Researcher: A proline on one of the helices stands out at this site. The target is a MarR family transcriptional regulator from Natronoarchaeaceae, possibly a single domain, and the binder is a nanobody.

Target: MQDDRIALGLDLLRSLEHDELSVADAVDRLETVSTHPAVTREILDTAEKRGIIERKDGIIRPKHSEFVSYESQVVQKDGEFECQRCGAGLSTGHFIKYDAGELGPFGSSCIRKVTGRD

Starting nanobody: EVQLVESGGGVVQPGGSLRLSCAASGSIFNILLFAWYRQAPGKQRELVALIFSRGRTKSADSVKGRFTISRVNAKDTVYLQMNSLRPEDTALYYCYMFDSSGYELVDYWGQGTLVTVSS

A model of the two together, with the target as the first chain:
Amino acid sequence: MQDDRIALGLDLLRSLEHDELSVADAVDRLETVSTHPAVTREILDTAEKRGIIERKDGIIRPKHSEFVSYESQVVQKDGEFECQRCGAGLSTGHFIKYDAGELGPFGSSCIRKVTGRD
Amino acid sequence: EVQLVESGGGVVQPGGSLRLSCAASGSIFNILLFAWYRQAPGKQRELVALIFSRGRTKSADSVKGRFTISRVNAKDTVYLQMNSLRPEDTALYYCYMFDSSGYELVDYWGQGTLVTVSS
């Protein structure tokens, strides 16, 4: 459902470790949650209204510090996957467990890029 | 101001092929994705295919395997290759661009190009 995608997007934004990022970079991460531009816009607008992010002059500043615990929130699964961010083939997918749902699969480098850990 | 101009529509027999083009022009912009939508008479506009700025693509199930979206590198042109066309593909096809103009998310729509698939 559309509400599930919005809640998942908000959880992603609450978990960002970036000091700041461009709107384009934020959209890059949110495209792993939904491919619909209207949903991406709603996530950002809702996050801003709720104080999860600040948005000024094309820069987004995360305001929450609910960082992903890789030991307890990241599940690795063997199989044949396509990275949700970059489309690359994977034999091991990484999935982030948020309250609103699971996000993934990712390759090991893309999961760090999505969360802002590197 | 940004303008999207579609071309390549026309009348084609079932099983035929068409290639749609869309050229973006205008002010400075930061393109996040391109997409093709379509609207058949009496129906709601629906997504056909999209291509992200990094080149990943997605297509609607109804056209998967038959339609391919592509983009010419740094140019602001997107294509839709349409193969194995069916009468139900008849629609007005719209180019869509999702853009970040610095501080706002903006979407742009073309005027549409008509595709008619009929014997």
């Amino acid at each position: 459902m559309q509400d599930d995608r919005i809640a998942l997007g908000l959880d992603l934004l609450r978990s960002l470790e970036h000091d700041e990022l461009s709107v384009a970079d934020a959209v890059d991460r949110l495209e792993t949650v939904s491919t619909h531009p209207a949903v991406t816009r709603e996530i950002l607008d809702t996050a801003e209204k709720r104080g999860i992010i600040e948005r000024k002059d094309g820069i987004i500043r995360p305001k929450h510090s609910e960082f992903v615990s890789y030991e307890s929130q990241v599940v690795q699964k063997d199989g044949e996957f396509e990275c949700q961010r970059c489309g690359a083939g994977l034999s091991t997918g990484h999935f982030i467990k948020y309250d609103a749902g699971e996000l993934g699969p990712f390759g090991s480098s893309c999961i760090r890029k999505v969360t802002g850990r590197d | 101001e940004v303008q999207l101009v579609e071309s390549g529509g026309g009348v084609v027999q079932p099983g035929g092929s068409l290639r749609l083009s869309c050229a973006a022009s205008g002010s400075i912009f930061n393109i996040l994705l391109f997409a093709w939508y379509r609207q058949a008479p009496g129906k709601q506009r629906e997504l056909v295919a999209l291509i992200f700025s990094r080149g990943r693509t997605k297509s609607a199930d109804s056209v998967k395997g038959r339609f391919t979206i592509s983009r010419v590198n740094a140019k602001d042109t997107v294509y839709l290759q349409m193969n194995s066309l069916r009468p139900e593909d008849t629609a007005l096809y719209y180019c869509y661009m999702f853009d970040s103009s610095g501080y706002e998310l903006v979407d742009y729509w073309g005027q549409g190009t008509l595709v008619t698939v009929s014997s």

Modeller: That is the target's Pro37, numbering each chain sequentially and not by an antibody scheme. The structures and binding effects here may be plausible, but all are computed and none is measured. Each variant is compared with the template, the best design so far.

Researcher: Consider Y103D in CDR3, where the binder's Tyr103 rests on the target's Asp57. Does it raise, lower or preserve predicted binding?

Modeller: It raises it, and this becomes the template. Asp103 lies against the target's Arg55 and Lys56, makes a backbone hydrogen bond to Arg55, and hydrogen-bonds to the backbone of Asp57 and Gly58. A short carboxylate probably suits this loop's backbone amides, outweighing the contact lost between the binder's Leu50 and the target's Thr35.

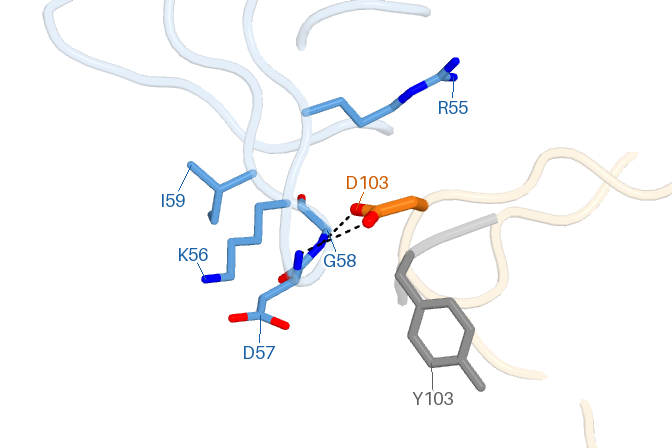
Y103D beside the target's Arg55 to Ile59, with the old side chain gray, the new one orange and target residues blue. These views use one predicted model apiece and draw its polar contacts as dashes; the discussion ignores those that don't recur across predictions.

Researcher: How would you characterise R54Y with L105V? The binder's Arg54, in CDR2, sits near the target's like-charged Arg85. Its Leu105, in CDR3, touches the target's Val27 and Arg41, with a backbone hydrogen bond to the latter.

Modeller: The predicted complex is greatly destabilised. No reliable pose emerges, and neither edit can be singled out.

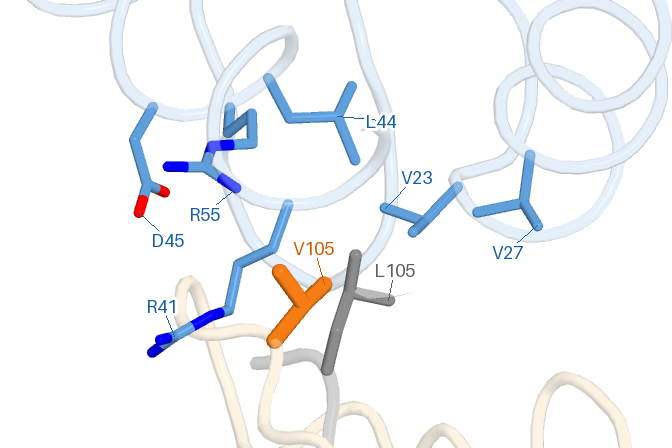
L105V near the target's Val23, Val27, Arg41 and Leu44.

Researcher: Is it true that D103F, replacing the aspartate bonded to the target's Arg55 to Gly58 stretch, would leave binding unaffected?

Modeller: No, predicted binding drops. Phe103 only leans on Asp57, as tyrosine did, probably because a ring cannot replace the carboxylate's hydrogen bonds.

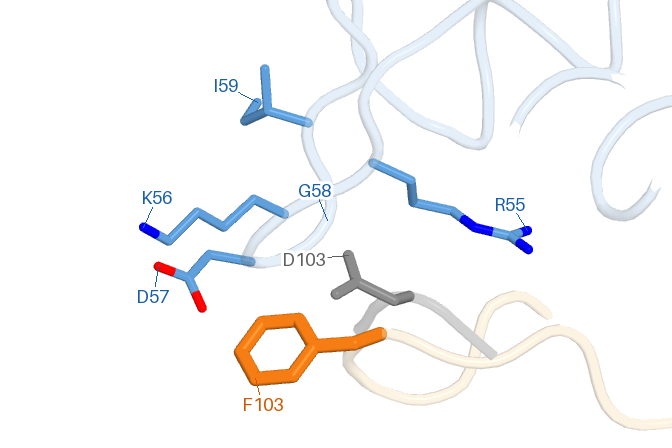
D103F beside the target's Arg55 to Ile59.

Researcher: Consider that same edit together with F98R, where CDR3's Phe98 rests on the target's Pro37. Which way does binding move?

Modeller: Sharply down in the prediction, with no dependable pose. D103F alone costs less, so the arginine probably adds to the damage.

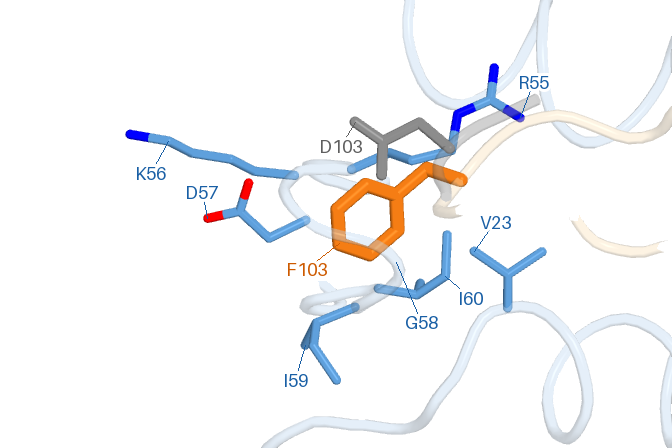
D103F near the target's Arg55 to Ile60, with the variant laid onto the template's pose.

Researcher: What does N30D do to the bound state? Asn30, in CDR1, just grazes the target's Ala24.

Modeller: It is predicted to destabilise it. Asp30 finds no lasting contact, the binder's Leu105 loses its hydrogen bond, and its Asp103 sits near the target's like-charged Asp57. Added negative charge may be unwelcome on this acidic target.

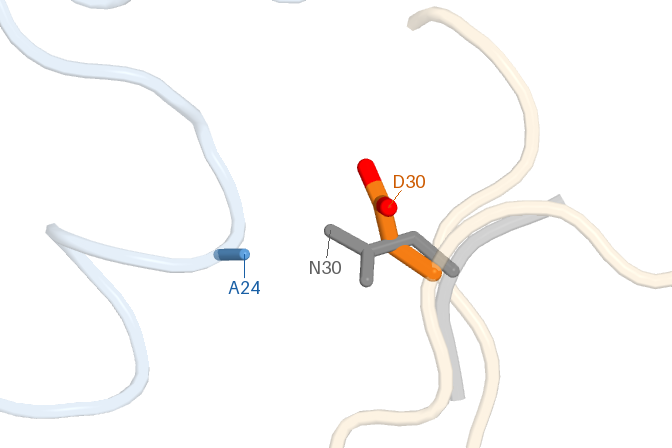
N30D near the target's Ala24.

Researcher: Would L33P with D107W leave binding unaffected? CDR1's Leu33 touches the target's Pro37, and CDR3's Asp107 forms a salt bridge with its Arg41.

Modeller: No, predicted binding falls steeply, and the pose is uncertain. Tryptophan cannot form that salt bridge and proline may distort CDR1, but their effects cannot be separated.

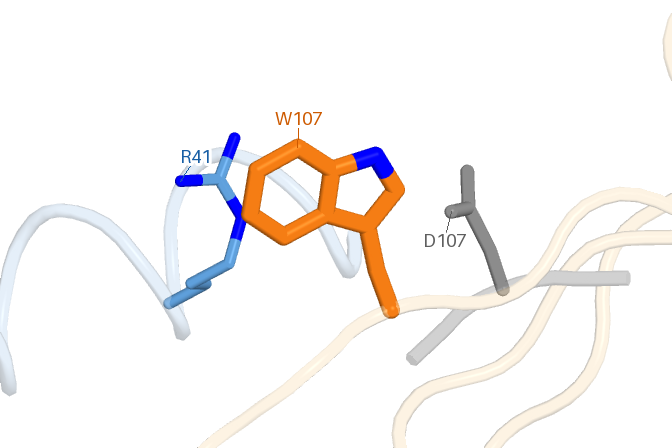
D107W near the target's Arg41.

Researcher: Consider Y96P. The binder's Tyr96 also lies against the target's Pro37. Does predicted binding rise, fall or hold?

Modeller: It falls a long way, leaving no trustworthy pose. Proline removes an aromatic partner for Pro37 and may also disrupt the strand leading into CDR3.

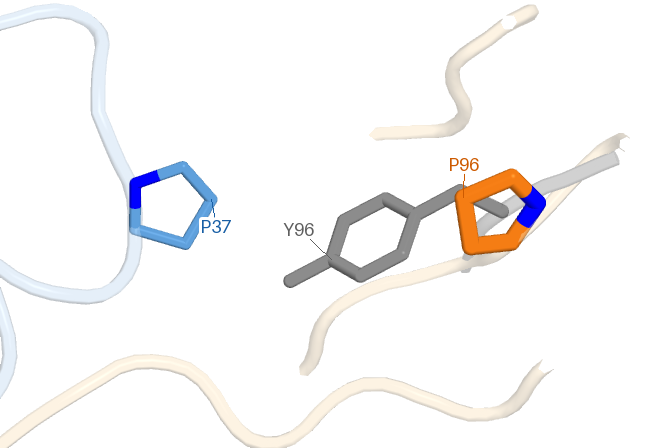
Y96P near the target's Pro37, with the variant laid onto the template's pose.

Researcher: How would you characterise L105F, replacing the leucine against the target's Val27 and Arg41?

Modeller: The modelled complex is strongly destabilised. Phe105 reaches Val23, Arg41 and Leu44 but loses Val27 and the backbone hydrogen bond. The ring seems to fit this nonpolar patch poorly.

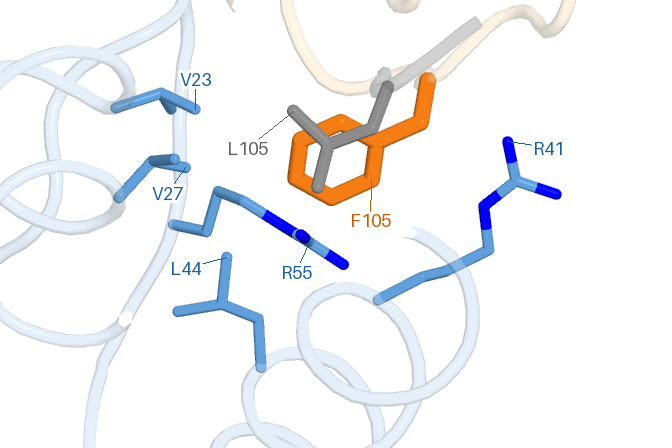
L105F among the target's Val23, Val27, Arg41 and Leu44.

Researcher: Is binding indifferent to R54S with F98L? The old residues sit by the target's Arg85 and Pro37, respectively.

Modeller: No, it is expected to drop. The pose shifts, Ser54 has no steady partner, and Leu98 only brushes the target's Val27. New contacts form with the target's Val23, Glu31 and Thr35, but others go, including the hydrogen bond from the binder's Arg56 to the target's Gln84. Either edit could be responsible.

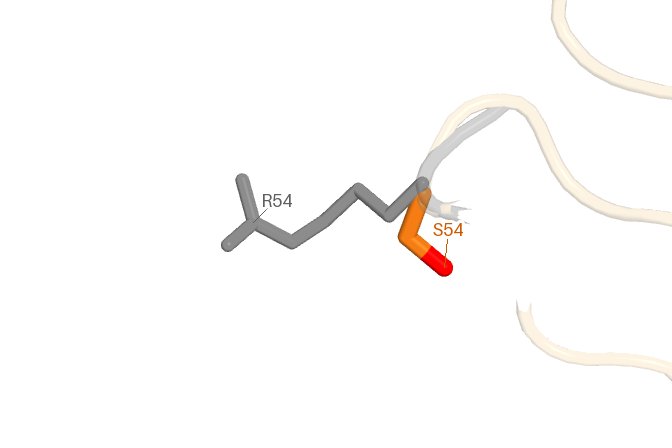
R54S, with the old binder laid onto the new pose and no target residue close enough to draw.

Researcher: Consider L105M, at the leucine touching the target's Val27 and Arg41. Is predicted binding raised, lowered or preserved?

Modeller: Lowered. Met105 trades Val27 for Val23 and Leu44, and the binder's Asp103 gains a hydrogen bond to the target's Lys56 backbone. Methionine keeps the bond to Arg41, which may explain why it costs less than phenylalanine.

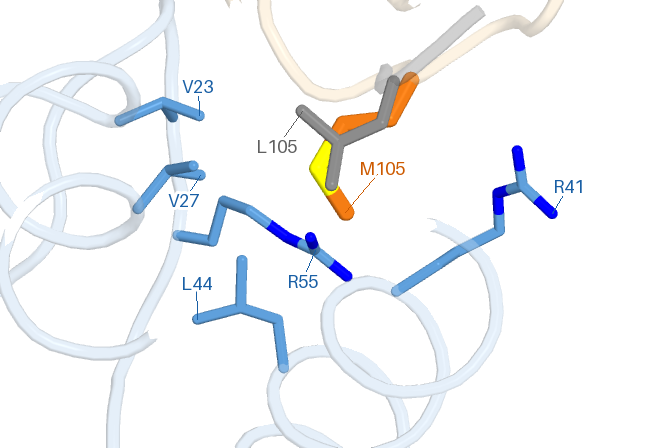
L105M among the target's Val23, Val27, Arg41 and Leu44.

Researcher: How does the bound state respond to R54Y with L105I, changing the arginine near the target's Arg85 and the leucine on its Val27 and Arg41?

Modeller: It is heavily destabilised in the prediction, with no convincing pose. This resembles the valine pairing, but both contain Tyr54, so the cause stays open.

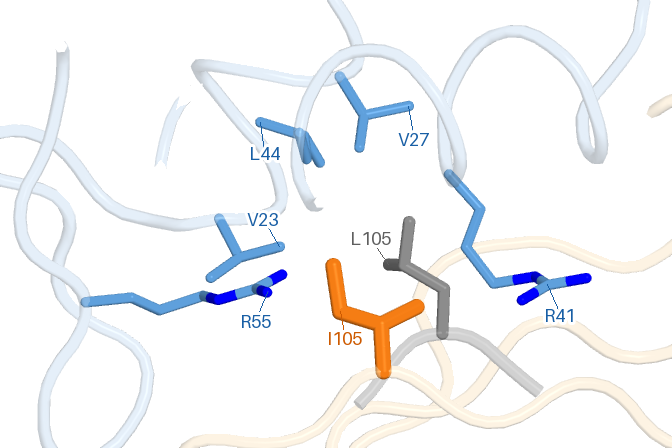
L105I near the target's Val23, Val27, Arg41 and Leu44.

Researcher: Is it true that F98R alone, replacing the ring on the target's Pro37, would leave binding unaffected?

Modeller: No, predicted binding drops sharply, and no pose is well supported. Arginine probably puts charge where a nonpolar face is needed, close to the target's positive Arg41.

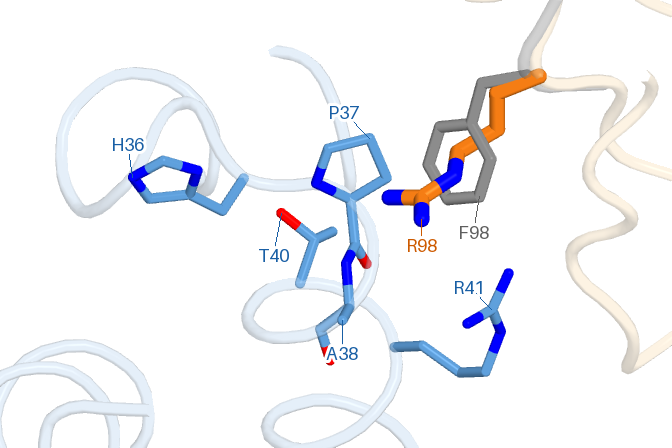
F98R near the target's Pro37 and Arg41, with the variant laid onto the template's pose.

Researcher: Consider S100R. CDR3's Ser100 makes only glancing contact with the target's Val23. What happens to predicted binding?

Modeller: It declines, although Arg100 packs against the target's Val23 and Gly58. The binder's Asp103 again sits near the target's Asp57, so the longer side chain may disturb how CDR3 meets that loop.

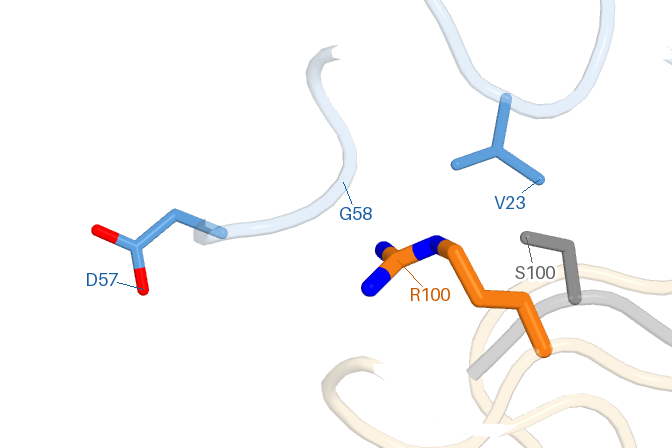
S100R near the target's Val23, Asp57 and Gly58.

Researcher: How would you characterise F98L alone, at the ring resting on the target's Pro37?

Modeller: The computed complex is greatly destabilised. Leu98 scarcely reaches Pro37 or Arg41, and gains elsewhere with the target's Thr35, Lys56 and Leu44 do not compensate. Proline seems to need a flat aromatic face here. The loss was milder alongside R54S, perhaps because that pose shifted.

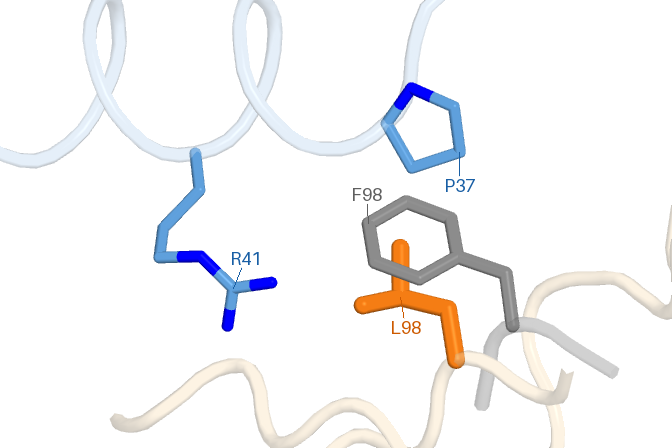
F98L near the target's Pro37 and Arg41.

Researcher: Would L32Y with L105R leave binding as it is? CDR1's Leu32 touches the target's Ala24 and Val27, and Leu105 its Val27 and Arg41.

Modeller: No, predicted binding is far weaker, with no settled pose. Tyrosine might crowd the helix, or arginine might repel Arg41; this pair cannot tell us which.

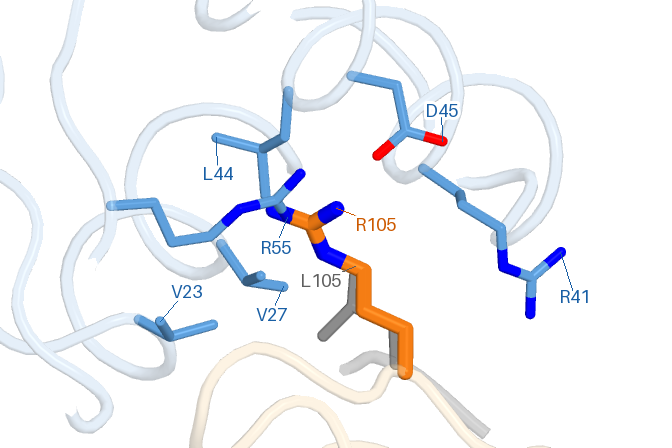
L105R near the target's Val27, Arg41 and Asp45, with the variant laid onto the template's pose.

Researcher: Consider D103E, lengthening the aspartate bonded to the target's Arg55, Asp57 and Gly58. Does predicted binding rise, fall or hold?

Modeller: It falls. Glu103 merely touches Lys56, and the binder's Leu32 loses the target's Val27. With charge unchanged, the extra methylene probably puts the carboxylate out of register with the loop.

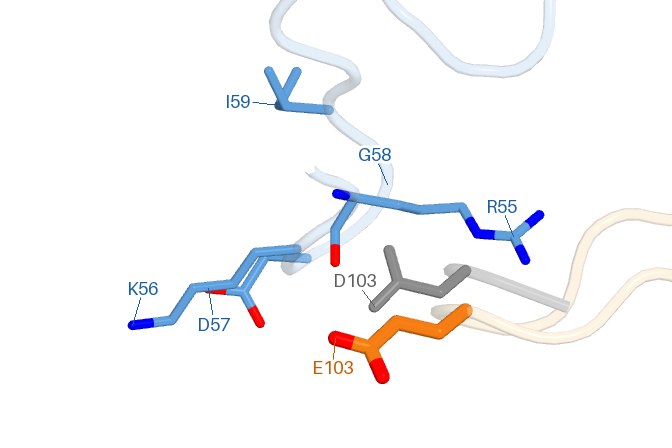
D103E beside the target's Arg55 to Ile59.

Researcher: How would you characterise L33M with F52L? Leu33 touches the target's Pro37, and CDR2's Phe52 lies on its Glu31 and Thr35.

Modeller: The predicted complex is stabilised, and both edits join Asp103 in the template. Met33 keeps Pro37, while Leu52 keeps Glu31 but lets go of Thr35. These contacts do not explain the gain, and neither edit can take the credit alone.

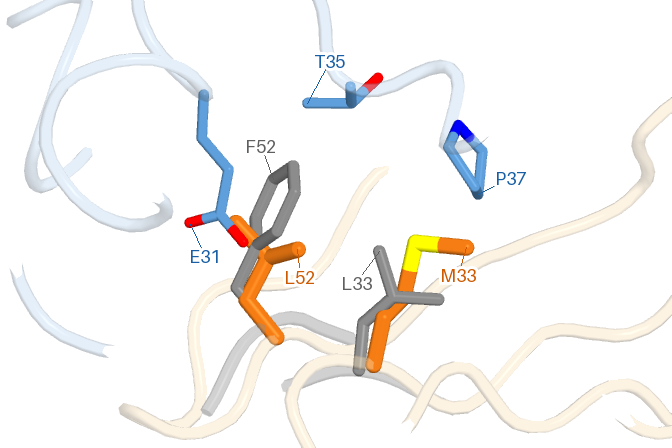
F52L and L33M near the target's Glu31, Thr35 and Pro37.

Researcher: On this template, would D103F leave binding unaffected? Asp103 still holds the target's Arg55 to Gly58 stretch.

Modeller: No, predicted binding drops. Phe103 touches only Asp57, and although the binder's Arg54 now packs against the target's Arg85, the lost hydrogen bonds probably matter more.

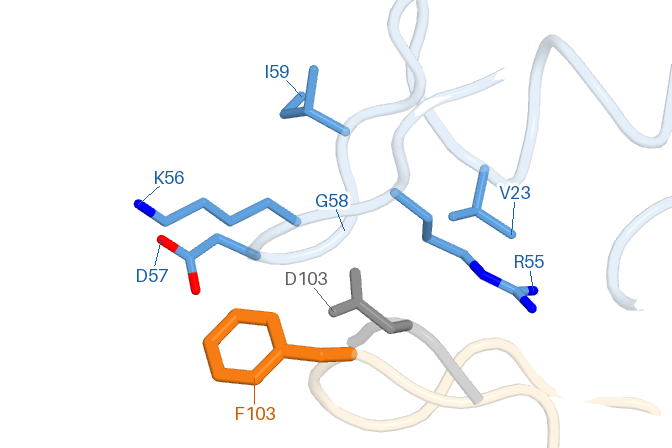
D103F near the target's Val23 and Arg55 to Ile59.

Researcher: Consider L105I alone. Leu105 now touches the target's Arg41 and keeps its backbone hydrogen bond there. Is predicted binding raised, lowered or preserved?

Modeller: Greatly lowered. Ile105 retains both contacts, and the binder's Ser53 gains hydrogen bonds to the target's Glu31, but Asp103 stops packing against the target's Arg55 and sits near its Asp57. Branching next to the backbone may reshape CDR3, though the contacts hardly account for so large a loss.

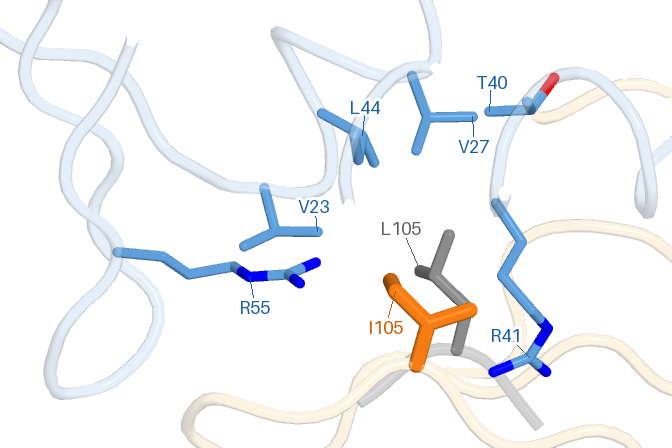
L105I among the target's Val23, Val27, Arg41 and Leu44.

Researcher: Which design is best overall?

Modeller: The one carrying L33M, F52L and Y103D. It is predicted to bind far better than the start, with moderate confidence in its interface.

Final nanobody: EVQLVESGGGVVQPGGSLRLSCAASGSIFNILMFAWYRQAPGKQRELVALILSRGRTKSADSVKGRFTISRVNAKDTVYLQMNSLRPEDTALYYCYMFDSSGDELVDYWGQGTLVTVSS

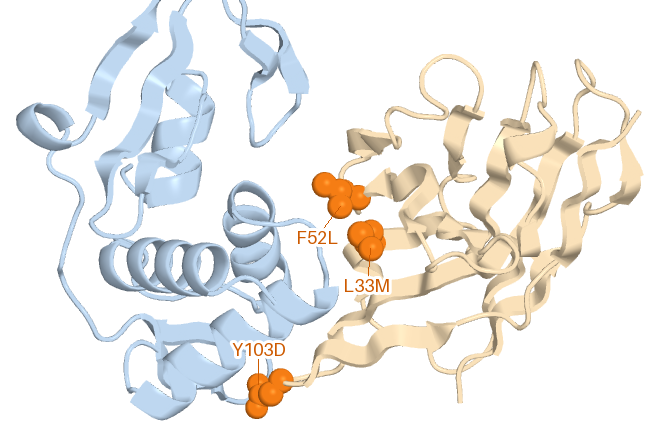
The final complex, with the target pale blue, the binder pale orange and the changed side chains as orange spheres.

Researcher: What does this target want from a binder?

Modeller: The predictions favor aspartate at binder position 103, short enough to bond with the target's Asp57 and Gly58 backbone. They favor aromatic Tyr96 and Phe98 around the target's Pro37, and leucine specifically at 105, against its Arg41. Met33 and Leu52 are supported as a pair.

The best model also keeps the binder's Leu32 on Ala24 and Val27, its Arg56 bonded to the Gln84 and Arg85 backbone, and salt bridges from its Asp107 to Arg41 and its Arg54 to Asp28, though no single edit tests these.

The predictions disfavor rings or glutamate at 103, proline at 96, leucine or arginine at 98, other hydrophobic shapes at 105, aspartate at 30 and arginine at 100. Exact fit appears to count for more than extra contacts.